Substitutions in a minibinder against a TnsD family protein

The target was a TnsD family Tn7-like transposition protein from Gammaproteobacteria.

Target sequence: MATYGGQFTLTLSEIYRLTGKSRCYLRRLALLNDIPLKLKPKKLTGECQKRIIGLAYAGMHRKAISERCGIGIGSVEQVISSQPGLVEHRKRCHWESKRRRCRLEIAKYLKSHPGALRRDCKAQCNAAFFWLYLNDPIWLDSALPEPIKPAGRYPNC

Starting binder sequence: QSEREEMLFEVMKDILEYYYPDVEFKSEEEIREFFNEFLEFAGGGSLKSNLSAYDIDNFLEDVFGQ

A model of the two together, with the target as the first chain:
Amino acid sequence: MATYGGQFTLTLSEIYRLTGKSRCYLRRLALLNDIPLKLKPKKLTGECQKRIIGLAYAGMHRKAISERCGIGIGSVEQVISSQPGLVEHRKRCHWESKRRRCRLEIAKYLKSHPGALRRDCKAQCNAAFFWLYLNDPIWLDSALPEPIKPAGRYPNC
Amino acid sequence: QSEREEMLFEVMKDILEYYYPDVEFKSEEEIREFFNEFLEFAGGGSLKSNLSAYDIDNFLEDVFGQ
């Protein structure tokens, strides 16, 4: 517990260990109660660096890593950018999550509108439709209702 | 496998505490059951190689956001 009056200052990690409450919960609680909580980032150690890398590999937002580990956000960014392949991995994870989100939006719409045409899906789920059209077109074509075929001699394959 | 699943569980707890502080769980076991719902949402109950905190964000937005 931090002592008011400048006697000494505990880190958020130390407060978490003493109370069993998360750093984010404690920070929010302090703000809601107008309690001055002076929290200093701890020094980057080899163990903390390994933890930052693990959380970053899982795709955790940099701000959340900073708060959980008690490390300044600039140091978190430096660790992430200096680790070979990590930035590319995070971009791939973000792309995959976007694909899942867009696919889900299309699937939910079609489930709730069984008579929908492709143009209805495009209009109502425009951003997801456009993203999938560019980035995941095979799945999109297979998920959408059969197109209205034009009259003519060149059938849609 | 198990190690990556546990990392994502810890990540979900952090995201809940940081971004959804008004959402209450009675125990870690309740949060674990909620995490299993996430796994069902994201991959039909199986862990995929590229599953990440980004997917946790999508799930939590679907459940608590509008």

All structures and binding effects described here were predicted by a model, and experiments might show something different.

Step 1 made the substitution F41W in the binder's second helix, and predicted binding improved. Both rings rested against target L104, so the larger indole may have covered that leucine more fully. Binder N58 also traded a hydrogen bond to the backbone of target S97 for one to target R101. This variant became the template, the design on which the next substitution was made.

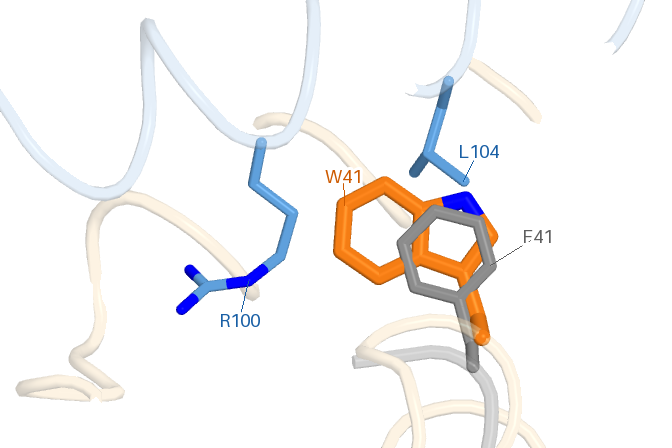
F41W near target R100 and L104, with the old side chain in gray, the new one in orange and target residues in blue. Dashes in these pictures mark polar contacts in a single prediction; the text goes by what most predictions agree on, which may be fewer bonds.

Step 2, N50P in the loop before the third helix, also improved predicted binding. The asparagine had lain against target E96, whereas the proline only grazed target R100. Binder D14, Y18 and L47 gained contacts with target M60, A64 and R99, respectively. Proline restricts the backbone, so the benefit may have come from shaping the loop. P50 was kept.

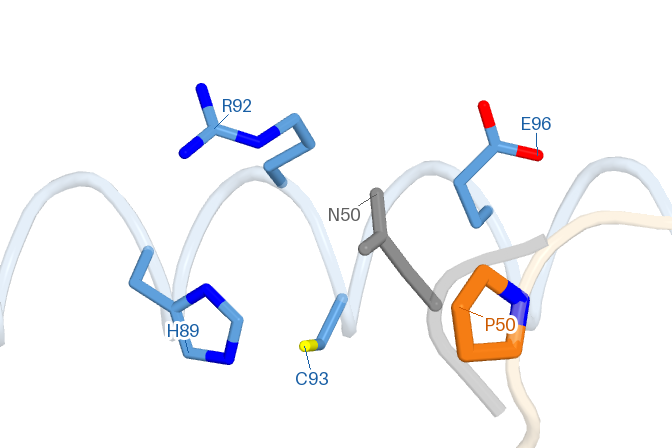
N50P with target H89, R92, C93 and E96.

In step 3, L47E in the same loop improved predicted binding. The leucine had packed against target R99 and R100, while the glutamate hydrogen-bonded through its backbone to target R92. The binder shifted, forming hydrogen bonds from its R4 to the backbone of target Y57 and from its P50 backbone to target R100, and giving up the contacts its D14 and Y18 had just gained. An acidic residue plausibly suited this arginine-rich surface, although E47 formed no salt bridge. The template now carried W41, P50 and E47.

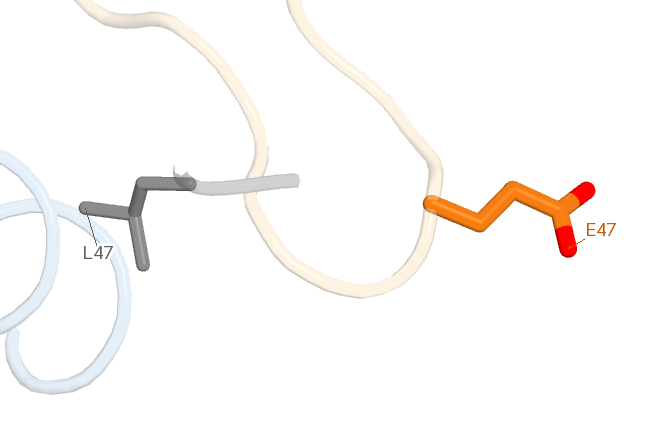
L47E, with the earlier binder laid onto the new pose.

Step 4 tried Y54F in the third helix and left predicted binding essentially unchanged. The ring kept its contacts with target G59, C93 and H94 and added target H61, suggesting that the tyrosine hydroxyl contributed little. The template retained Y54.

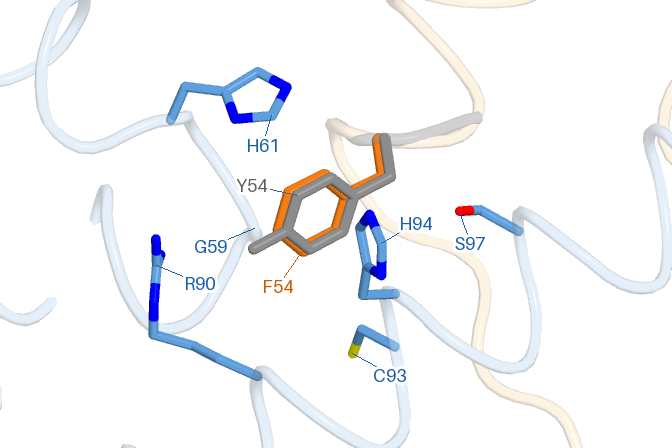
Y54F among target G59, H61, R90, C93, H94 and S97.

With A53Q, next door in the same helix, step 5 reduced predicted binding. The alanine had sat against target G59 and M60, its backbone hydrogen-bonded to that of target A58. The glutamine lost that bond, touched target M60 and H61, and bonded to the H61 backbone instead. Binder Y54 also came away from target G59. The longer side chain probably prevented the two backbones from approaching closely, and A53 stayed.

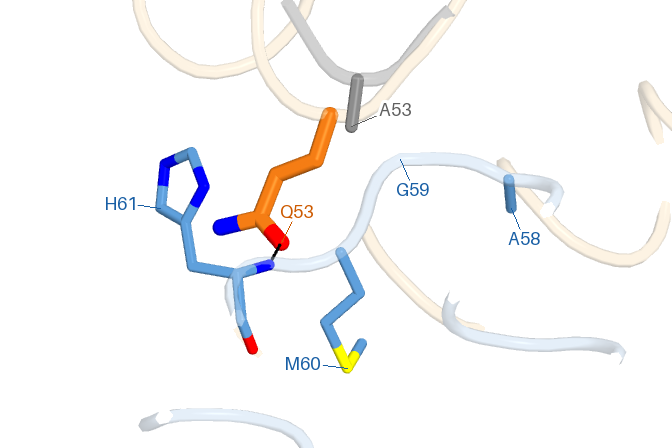
A53Q beside target A58, G59, M60 and H61.

Step 6 introduced D55I in the third helix, and predicted binding was greatly reduced. The aspartate had packed against target S97 and R100 and formed a salt bridge with that arginine. The variant could not be placed on the target with confidence, so its contacts were unknown. Losing the charge pair was a likely cause, and the substitution was dropped.

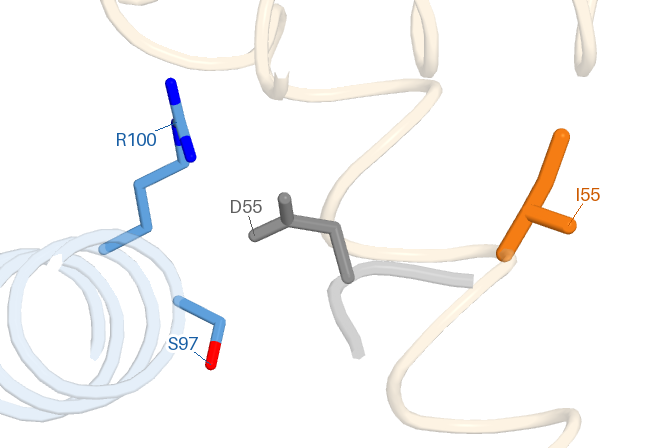
D55I laid onto the earlier design's pose, with target S97 and R100.

At step 7, D55N likewise reduced predicted binding sharply, and no reliable bound arrangement emerged. Asparagine is close to aspartate in size and shape but is neutral, which pointed to a need for negative charge opposite target R100. The template kept D55.

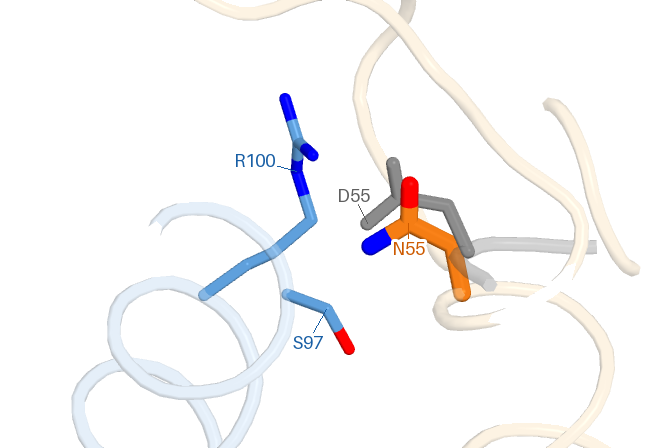
D55N with target S97 and R100.

Step 8 made the same chemical change elsewhere in that helix, D57N, and predicted binding was about unchanged. The aspartate had no consistent partner on the target, and the asparagine only brushed target H61. This charge appeared dispensable, but the template was not altered.

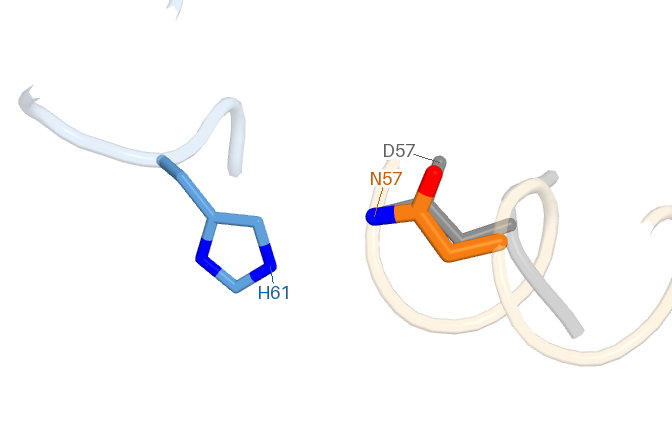
D57N near target H61.

L8H, in the first helix, strongly reduced predicted binding in step 9. Both residues made only marginal contact with target A58, which did not explain the drop. Elsewhere, binder R4 lost its hydrogen bond to target Y57, and binder A53 and Y54 lost contact with target M60 and G59, respectively. The leucine may have supported the binder's own packing in a way the more polar histidine could not. L8 was retained.

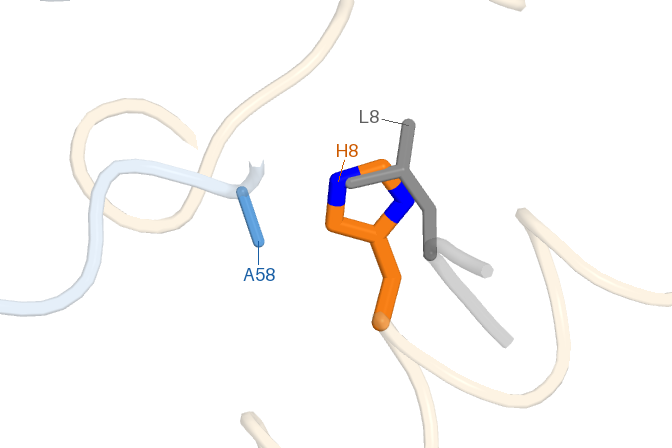
L8H near target A58.

Step 10 placed S52Y in the loop just before the third helix, and predicted binding was much reduced. The serine had rested on target C93. The tyrosine kept that contact and hydrogen-bonded to target E96, but the binder moved, and its R4 and S49 lost their hydrogen bonds to target Y57 and E96. New contacts, including a salt bridge from binder D62 to target R101, did not compensate. The ring seemed too bulky for this site and was not carried forward.

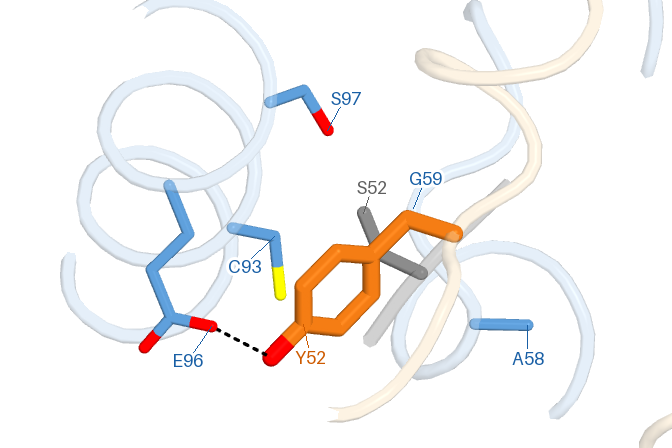
S52Y with target A58, G59, C93, E96 and S97.

After E17F in the first helix, step 11, predicted binding stayed about the same. The glutamate had made no lasting contact, while the phenylalanine reached target Y16. This added aromatic contact brought no evident benefit, so E17 remained.

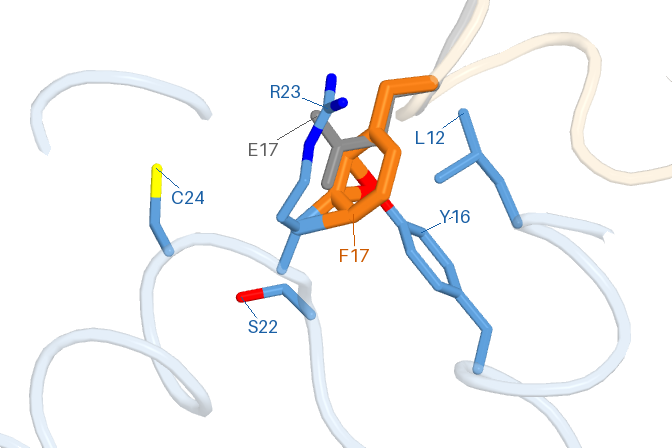
E17F, with the earlier binder laid onto the new pose, near target L12, Y16, S22, R23 and C24.

Step 12 tested S52F and gave a large reduction in predicted binding. The phenylalanine touched target A58 as well as C93, but the backbone of binder P50 lost its hydrogen bond to target R100. Both aromatic replacements had thus cost the loop a hydrogen bond, consistent with crowding whether or not the ring bore a hydroxyl. The template kept S52.

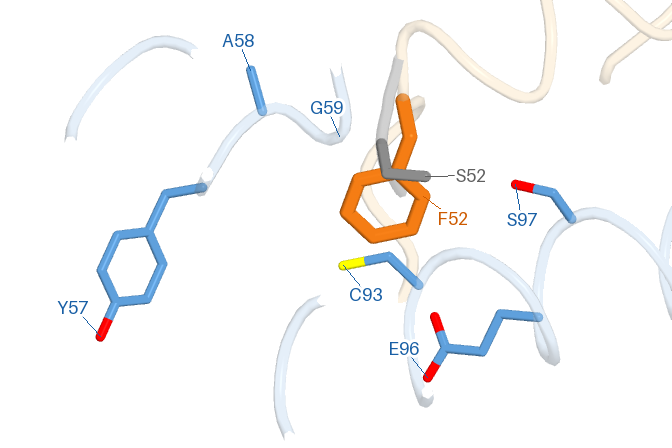
S52F with target Y57, A58, G59, C93, E96 and S97.

In step 13, D55G greatly reduced predicted binding. No side chain was left to meet target S97 and R100, and the model found no dependable placement for the binder. Glycine may also have loosened the helix, though the missing charge was common to this variant, D55I and D55N. It was discarded.

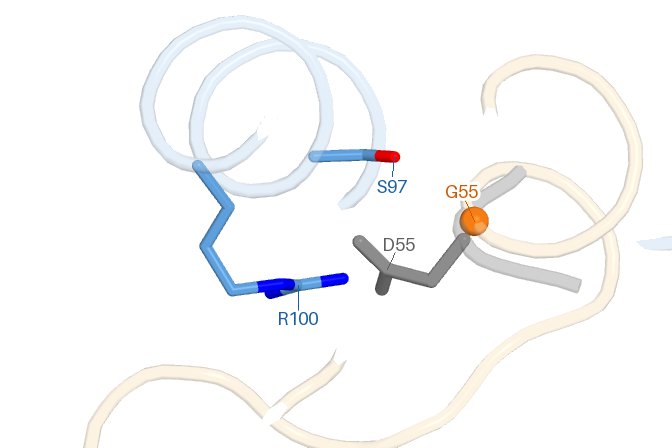
D55G with target S97 and R100.

Step 14, P21W in the loop after the first helix, left predicted binding effectively unchanged. The proline had touched target R28 in the starting design but had no stable contact in the template, and the tryptophan found none either. P21 stayed.

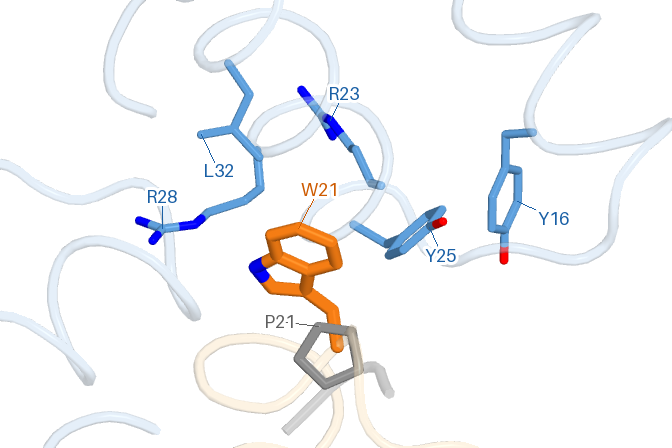
P21W with target Y16, R23, Y25, R28 and L32.

D55E followed in step 15, and predicted binding was sharply reduced. The glutamate preserved the packing on target S97 and R100 and the salt bridge, and even added a hydrogen bond to S97, so the contacts did not account for the loss. Charge alone was apparently insufficient, and the extra methylene may have strained a fit suited to the shorter aspartate. D55 was again retained.

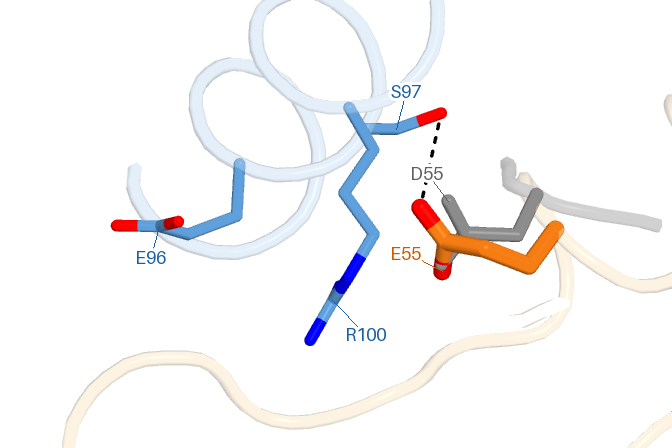
D55E with target E96, S97 and R100.

Step 16 made D62N, late in the third helix, with no appreciable change in predicted binding. Although D62 had formed a salt bridge with target K108 in the starting design, it only skimmed that lysine in the template, as did the asparagine. The substitution was not adopted.

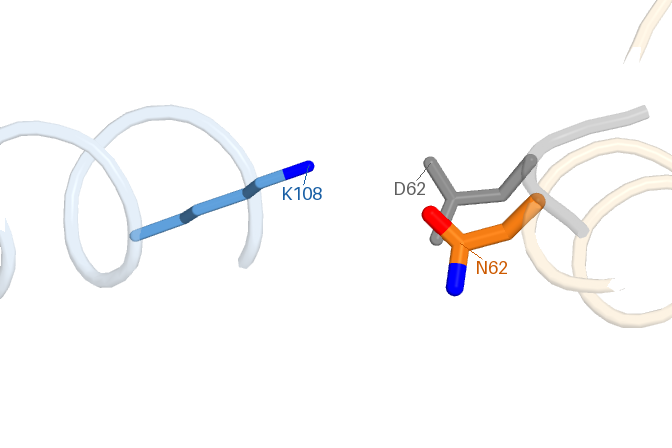
D62N near target K108.

The best design of the series combined F41W, N50P and L47E, and its predicted binding was greatly improved over the start, with a confidently modelled interface.

Final binder sequence: QSEREEMLFEVMKDILEYYYPDVEFKSEEEIREFFNEFLEWAGGGSEKSPLSAYDIDNFLEDVFGQ

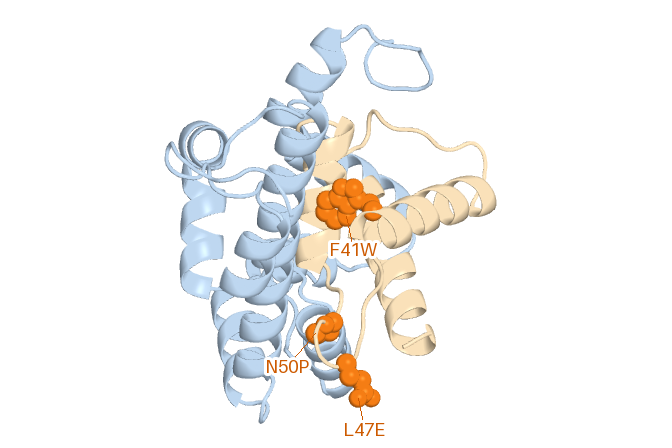
The whole final complex, with the target in pale blue, the binder in pale orange and the side chains that differ from the start as orange spheres.

Against this target, the predictions favored an interface centered on the binder's third helix and the loop before it. Binder position 55 called for aspartate opposite target S97 and R100, apparently for both its charge and its length. Small residues were preferred at 52 and 53, with serine on target C93 and alanine allowing a backbone hydrogen bond to target A58. Either tyrosine or phenylalanine served at 54, against target G59, C93 and H94. Tryptophan was favored at 41, on target L104, as were glutamate at 47 and proline at 50, in a loop that hydrogen-bonded to target R92, E96 and R100. Salt bridges from binder D14 to target R51 and R68, and from binder E61 to target R101, fitted the picture of a basic surface that suits acidic partners, though neither position was varied.

The predictions argued against aromatic bulk at binder position 52, a long side chain such as glutamine at 53, histidine in place of L8, and every replacement tried for D55. They gave no reason to add aromatic rings at binder positions 17 and 21 or to remove the charges at 57 and 62.